# Side-chain substitutions in an antibody Fv against RaiA

The target was ribosome-associated translation inhibitor RaiA, from Gammaproteobacteria.

Target sequence: MKIKISTRDFELPDYLEEHIENMFSKFDKFKISFTSIDVFMKFEEDHKFMVEIATKSNLGQTDSNGESKELMEGVNEAFSRLERLLIKKKEKPLAHRAEHAKAQKEHLVDEDNDSPLID

Starting Fv, numbered sequentially along each chain: VH: EVQLVQSGAEVKKPGASVKVSCKASGYTVALYATHWVRQAPGQGLEWIGGIHPGFREIYYRRKFQGRVTMTADTSTSTVYMELSSLRSEDTAVYYCARFLQLETSTVRALAYWGQGTLVTVSS VL: DVQVTQSPSSLSASVGDRVTITCRSSQSVLTYLGKDYLSWYLHKPGKAPQLLIYDASNRASGVPDRFSGSGSGTDFTLTISSLQPEDFATYYCLQTRYKPYTFGQGTKVEIK

This is the structural model for those sequences.
Amino acid sequence: MKIKISTRDFELPDYLEEHIENMFSKFDKFKISFTSIDVFMKFEEDHKFMVEIATKSNLGQTDSNGESKELMEGVNEAFSRLERLLIKKKEKPLAHRAEHAKAQKEHLVDEDNDSPLID
Amino acid sequence: EVQLVQSGAEVKKPGASVKVSCKASGYTVALYATHWVRQAPGQGLEWIGGIHPGFREIYYRRKFQGRVTMTADTSTSTVYMELSSLRSEDTAVYYCARFLQLETSTVRALAYWGQGTLVTVSS
Amino acid sequence: DVQVTQSPSSLSASVGDRVTITCRSSQSVLTYLGKDYLSWYLHKPGKAPQLLIYDASNRASGVPDRFSGSGSGTDFTLTISSLQPEDFATYYCLQTRYKPYTFGQGTKVEIK
Repeated sequence: MKIKISTRDFELPDYLEEHIENMFSKFDKFKISFTSIDVFMKFEEDHKFMVEIATKSNLGQTDSNGESKELMEGVNEAFSRLERLLIKKKEKPLAHRAEHAKAQKEHLVDEDNDSPLID
Repeated sequence: EVQLVQSGAEVKKPGASVKVSCKASGYTVALYATHWVRQAPGQGLEWIGGIHPGFREIYYRRKFQGRVTMTADTSTSTVYMELSSLRSEDTAVYYCARFLQLETSTVRALAYWGQGTLVTVSS
Repeated sequence: DVQVTQSPSSLSASVGDRVTITCRSSQSVLTYLGKDYLSWYLHKPGKAPQLLIYDASNRASGVPDRFSGSGSGTDFTLTISSLQPEDFATYYCLQTRYKPYTFGQGTKVEIK
């Protein structure tokens, strides 16, 4: 699995680069076949870091973002959102949910989901 | 353009300390790591350590641990390396350097270098 | 610490010669990003080191195409296809995968 990391207007410190590498190793266990993983990070004029993650896999295109004054927090936010979206896509029955939008009110995992379900 | 300008040559006695400055221009020093490399006469290049001011990431090679301190003054765009308890084998040219930055790629290669600062330790 | 060993330590060559320098790392410098964090430098007395090659095989801006880098993991090669008078210098590889970052011991290329 090859991860493309791009940065703009700052140098990514070593410990965060290693953190990002480790975060994606978790998906080996979920049997998700990624064809591309792109992580983009930028330092903005308002002293915030913006993080965008774009992936393509057997589950389609799945993207997430995060932002924070602290880059680690922005990275973790983007990854947590990505993880949640990928798990929802993997657990969604093709026949059950692909054609119907009403499942928004009944979320898949109560304990682990702080964000609303999107189909 | 990225430029690194170092302080001038220094002559020190054993046991003293030296503080070398590296003034950066053309970029925001707090957003990039500054690395220090030295070369003693007749020897190869040796990485000493580095400081990333904005992320407070600092690393010193073990042989210098306890004798080296790296600091940054972001208001003056200047990074410092102080080496204490100087020995004759610390006689070297000291360089500050920074990694290459490509528009959309992470690179760990030292593309920008200061002119070097000769530190001579003699009795 | 990652040990980086260059070979040879020195060599004598004539203008026009093909020169090959090897660099061996005690640990793989290939990352999960698919990059080898190994770079090559040229160093002349009285001057700062000059970056030649980054990520094992990419030429830095302004570096002539007679310089090329190859290899992956632990074994790397710098090749100068036709040595020029300005190429007589000491060459270093540097690994930047693991701290402390470590240079090879250097290869001095001298006029025969």

All structures and binding outcomes described here were computed, not measured.

## Heavy-chain contacts from target F10 to E17

The first candidate carried heavy-chain F55W in CDR-H2, where the phenylalanine nestled among target F10, P13, Y15, L16, F49 and L71. Edited this way, the Fv was predicted to bind far less strongly than the starting design, which remained the template. The tryptophan could not be placed reliably, but it was plausibly too large for this hydrophobic patch.

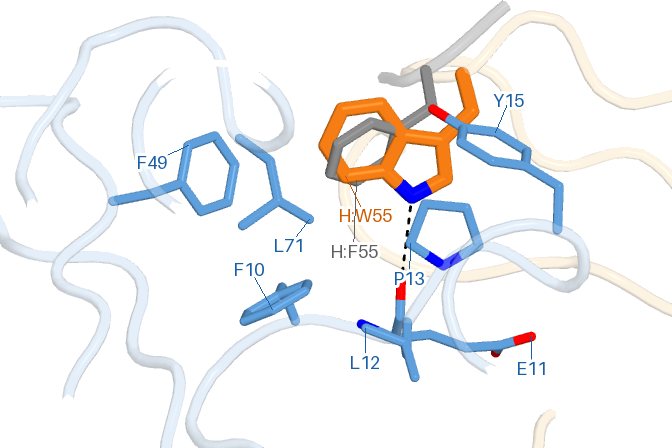
Heavy-chain F55W, with the old side chain gray, the new one orange and target residues, including F10, P13, Y15 and F49, blue. Dashes in these pictures mark polar contacts in a single prediction; only those that persist from model to model count as bonds in the text.

Heavy-chain F99N and R108K came together in CDR-H3. F99 had rested against target E11, and R108 had formed salt bridges with target D14 and E17. With this pair, computed binding came out much weaker than for the template. No dependable structure emerged, so the cause could have been lost aromatic surface, lysine's shorter reach or both.

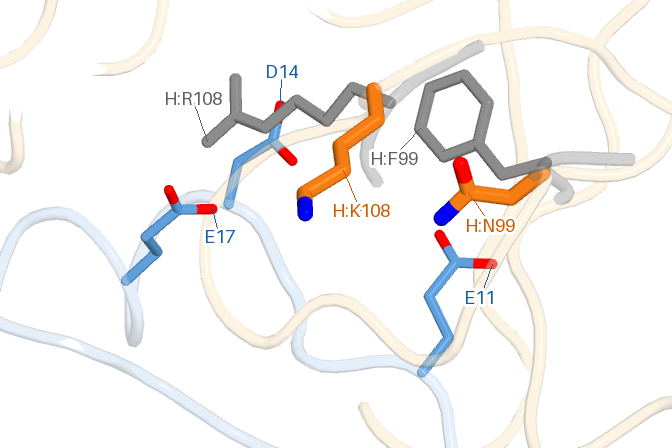
Heavy-chain F99N and R108K, laid onto the template's pose, with target E11, D14 and E17.

Heavy-chain Y32D replaced a CDR-H1 ring lying against target F10 and E11. The prediction was that binding would be severely compromised. The new geometry was uncertain, but aspartate probably sacrificed packing while bringing negative charge near target D9 and E11.

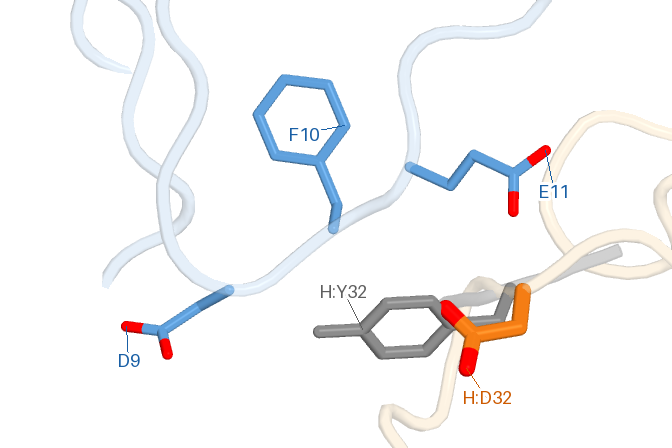
Heavy-chain Y32D beside target D9, F10 and E11.

## CDR-H3 beside the target strand

Heavy-chain T106I altered a threonine that only grazed target I5, T7 and E17. This variant was predicted to perform better than the template and took its place. The isoleucine made a backbone-to-backbone hydrogen bond with target I5 and lay against I5, L12 and E17. Elsewhere, heavy-chain E103 reached target R8, while light-chain L33 left target E17. Isoleucine kept threonine's β-branching but added nonpolar surface, which likely suited target I5 and L12.

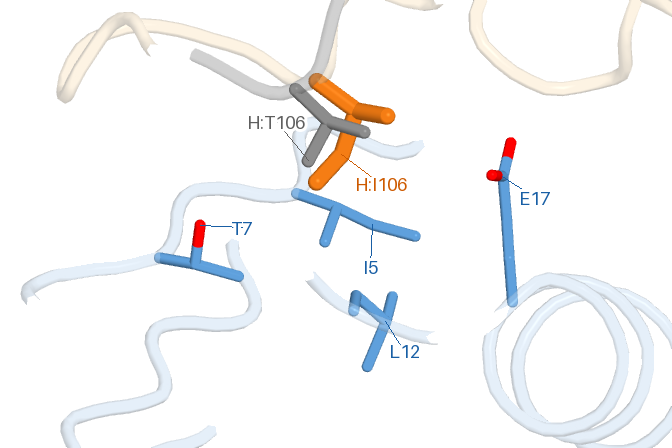
Heavy-chain T106I with target I5, T7, L12 and E17.

## Aromatic contacts and their surroundings

The next candidate combined heavy-chain F55H, in the patch around target F10 and Y15, with heavy-chain F99L, at the ring touching target E11. Predicted binding suffered greatly. The complex could not be modelled with confidence, and neither substitution was isolated. Histidine may have been too polar for the patch, or leucine a poor substitute for a flat ring.

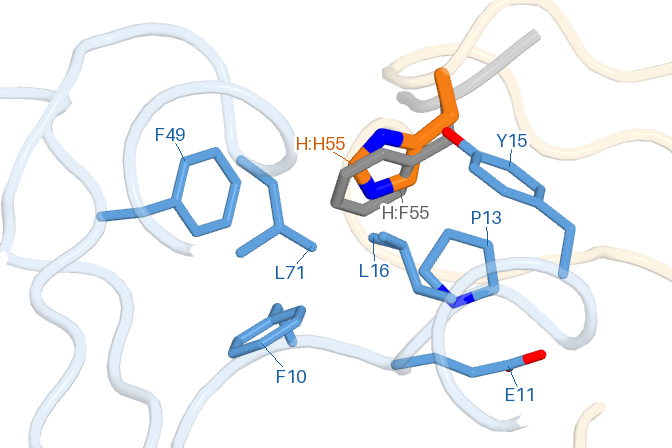
Heavy-chain F55H among target F10, P13, Y15, L16, F49 and L71.

Heavy-chain Y32E was paired with light-chain Y37N. The former tyrosine now touched target D9, F10 and E11, and the latter leaned on and hydrogen-bonded to target E17. The edited Fv was expected to bind far less strongly. Its contacts remained unresolved. An acid facing acids may again have been unfavorable, though the shorter light-chain residue could have contributed.

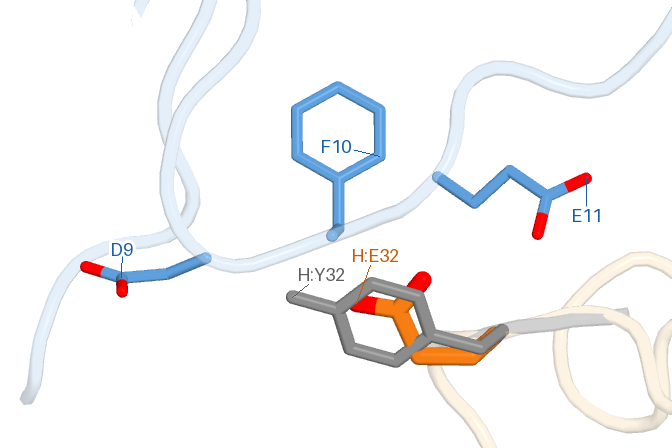
Heavy-chain Y32E beside target D9, F10 and E11.

Light-chain K35R changed a CDR-L1 residue with no lasting target contact. Computed binding came out about equal to that of the template, which was retained. Arginine also stayed clear of the target, probably explaining the tolerance. Light-chain Y32 gained contact with target I3 and S25, and heavy-chain E103 lost target R8.

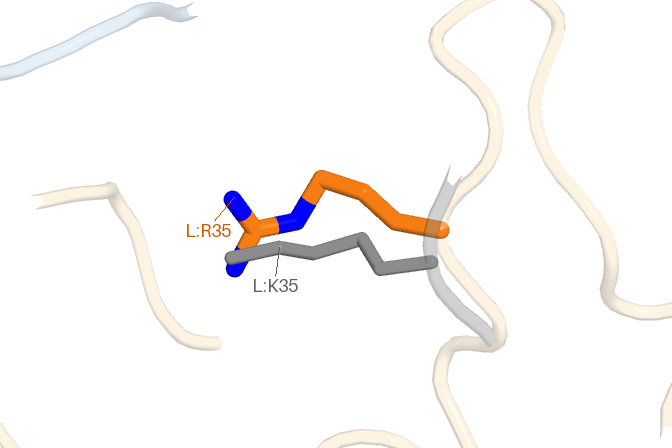
Light-chain K35R, with no target residue near enough to draw.

## Positions facing target I5, E11, D14 and E17

Heavy-chain S105E arrived with light-chain Y101F. The serine had brushed target I5 and S6, and the CDR-L3 tyrosine had hydrogen-bonded to target D14. Modelling indicated that binding would be greatly improved, and both substitutions entered the template. The glutamate still only brushed the strand, while the phenylalanine gave up the hydrogen bond. Heavy-chain Q101 moved a hydrogen bond from the backbone of target T7 to that of F10, heavy-chain E57 met target D14, and light-chain Y32 met target I3. The substituted residues' own contacts did not explain the gain, and neither could be credited alone.

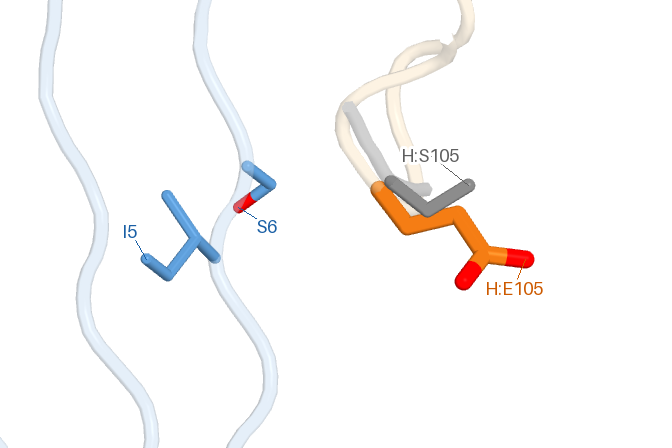
Heavy-chain S105E beside target I5 and S6.

Heavy-chain A33V enlarged a CDR-H1 residue whose backbone hydrogen-bonded to target E11. In the prediction, this variant performed far worse than the template. Valine kept the bond and added packing against E11, while heavy-chain Q101 returned from the backbone of target F10 to that of T7. The branched side chain may have crowded the target loop, so extra contact need not have meant a better fit.

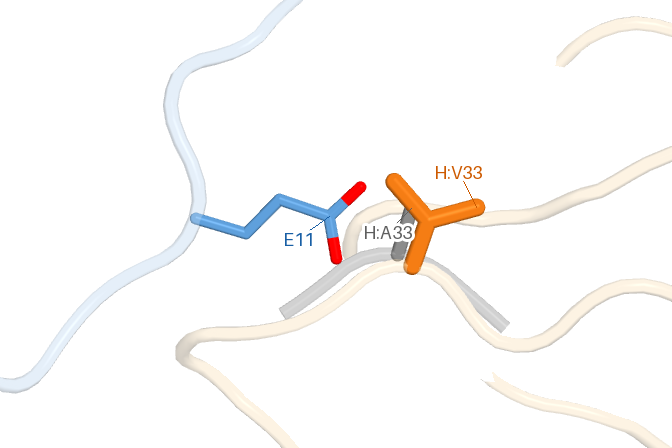
Heavy-chain A33V next to target E11.

Light-chain Y37G removed the ring and hydroxyl that engaged target E17. Predicted binding suffered. Glycine made no persistent contact, heavy-chain I106 also lost target E17, and light-chain K99 lost its packing against target D14. The tyrosine probably both held E17 and supported neighboring contacts.

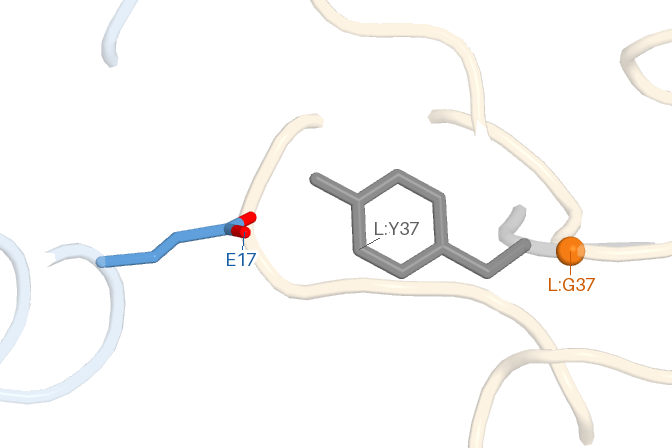
Light-chain Y37G next to target E17.

## The tip of CDR-H3

Heavy-chain L102N replaced a leucine that scarcely reached target T7. The resulting Fv was predicted to bind far less strongly. Asparagine touched T7 just as lightly, so direct contacts offered no explanation. Heavy-chain Q101 lost its bond to target F10 and light-chain Y32 lost target I5, suggesting that leucine had helped to position the binding loops.

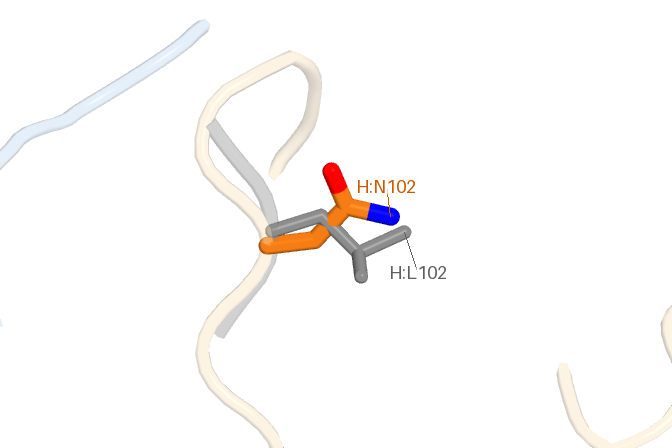
Heavy-chain L102N, with no target residue close enough to show.

Heavy-chain T104H and I106W were made together. T104 had skimmed target I5 and S6, while I106 had paired with the backbone of target I5 and touched I5 and E17. Computed binding came out much weaker than for the template. The histidine's backbone bonded to target S6, and tryptophan lay against target I5, L12 and E17, but the backbone pairing with I5 disappeared. Either larger residue might have displaced the loop.

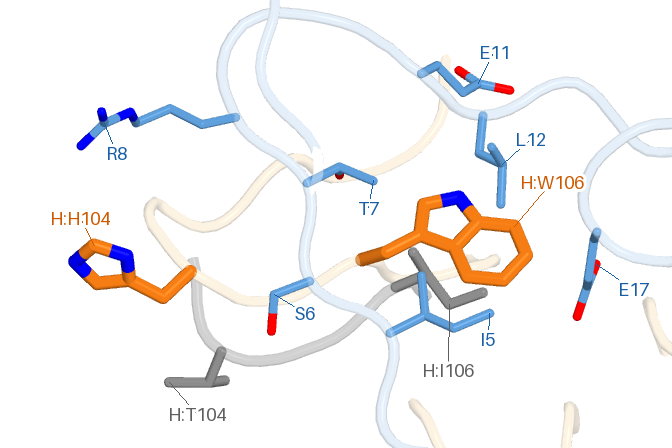
Heavy-chain T104H and I106W with target residues including I5, S6, L12 and E17.

Heavy-chain T104Y changed that same lightly engaged threonine alone. Binding was expected to be badly compromised. The tyrosine made backbone hydrogen bonds with target S6 and T7, bonded to R8 and touched R8 and F40. However, heavy-chain Q101 lost its bonds to target T7 and F10, and heavy-chain I106 lost its pairing with target I5. As in the histidine-bearing candidate, a ring here may have pulled the loop out of register.

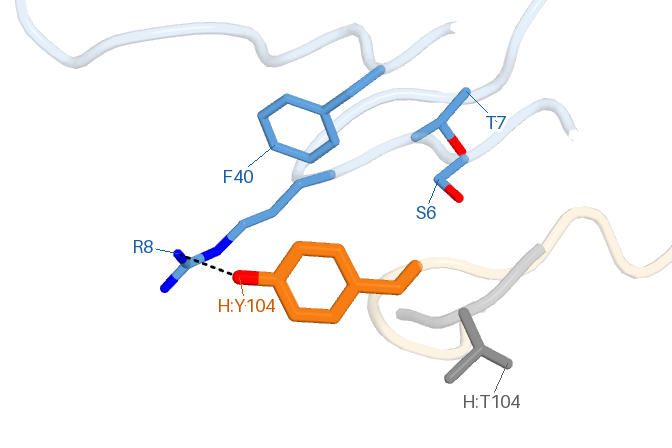
Heavy-chain T104Y with target S6, T7, R8 and F40.

Heavy-chain E105G and I106T removed the glutamate grazing target I5 and S6 and the isoleucine holding target I5 and E17. The variant was modelled to perform far worse than the template. Glycine paired with the backbone of target T7, while threonine bonded to the backbone of target F10 and touched E11. Heavy-chain Q101 lost its bonds to both T7 and F10. The loop had apparently slid, perhaps through added flexibility, reduced hydrophobic anchoring or both.

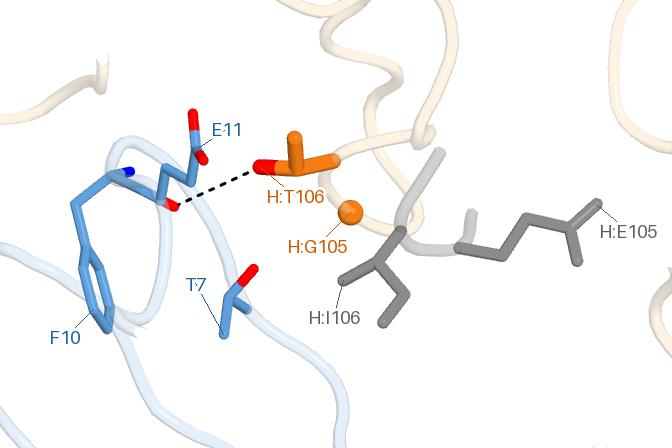
Heavy-chain E105G and I106T, with the template laid onto the new pose, near target T7, F10 and E11.

## The target helix around E17

Light-chain Y32F took the hydroxyl off a CDR-L1 ring resting against target I3, I5 and E21. Predicted binding improved, and this candidate became the template. Phenylalanine kept those contacts and added target E17 and I20, while heavy-chain I106 gained target S6. Without a polar tip to accommodate, the ring probably settled more closely among the isoleucines of the strand and helix.

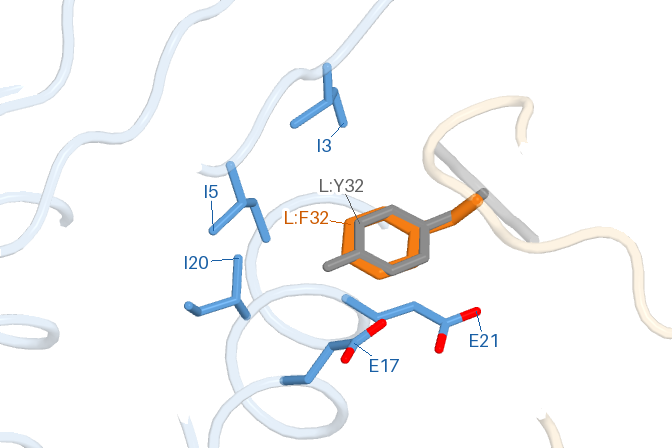
Light-chain Y32F among target I3, I5, E17, I20 and E21.

Heavy-chain R108Y replaced the arginine bridging target D14 and E17. With this substitution, the Fv was predicted to bind far less strongly. Tyrosine touched and hydrogen-bonded to E17, but the salt bridges vanished, and heavy-chain H52 and F55 lost target P13 and Y15, respectively. A neutral ring likely could not replace arginine's broad, charged tip between these acids.

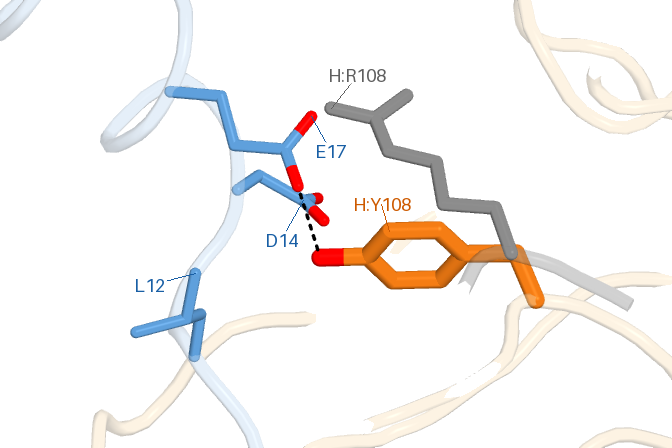
Heavy-chain R108Y with target L12, D14 and E17.

## The whole interface

The best design carried heavy-chain S105E and T106I with light-chain Y32F and Y101F, and its predicted binding was far better than that of the start.

Final sequence: VH: EVQLVQSGAEVKKPGASVKVSCKASGYTVALYATHWVRQAPGQGLEWIGGIHPGFREIYYRRKFQGRVTMTADTSTSTVYMELSSLRSEDTAVYYCARFLQLETEIVRALAYWGQGTLVTVSS VL: DVQVTQSPSSLSASVGDRVTITCRSSQSVLTFLGKDYLSWYLHKPGKAPQLLIYDASNRASGVPDRFSGSGSGTDFTLTISSLQPEDFATYYCLQTRYKPFTFGQGTKVEIK

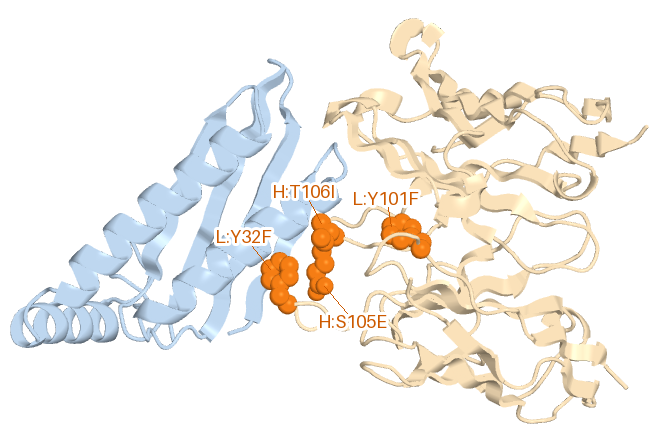
The final complex, with the target pale blue, the Fv pale orange and side chains differing from the start as orange spheres.

The predictions favored moderately sized nonpolar side chains on the target's hydrophobic surfaces: heavy-chain F55 in the patch around target F10 and Y15, heavy-chain I106 against target I5, and light-chain F32 between strand and helix. Around target F10 and E11, they favored aromatic heavy-chain Y32 and small A33, with heavy-chain L31, H52, F99 and Q101 also supplying contacts. Target D14 and E17 were met by positive charge and hydrogen bonding from heavy-chain R108 and light-chain K99 and Y37. Heavy-chain E105 and light-chain F101 were supported only as a pair.

The predictions disfavored an acid at heavy-chain position 32, extra bulk at heavy-chain 33, 55 or 104, and loss of heavy-chain R108 or light-chain Y37. They also favored keeping heavy-chain L102 despite its slight contact, and avoiding substitutions that gained new contacts at the expense of CDR-H3's backbone pairing with target I5.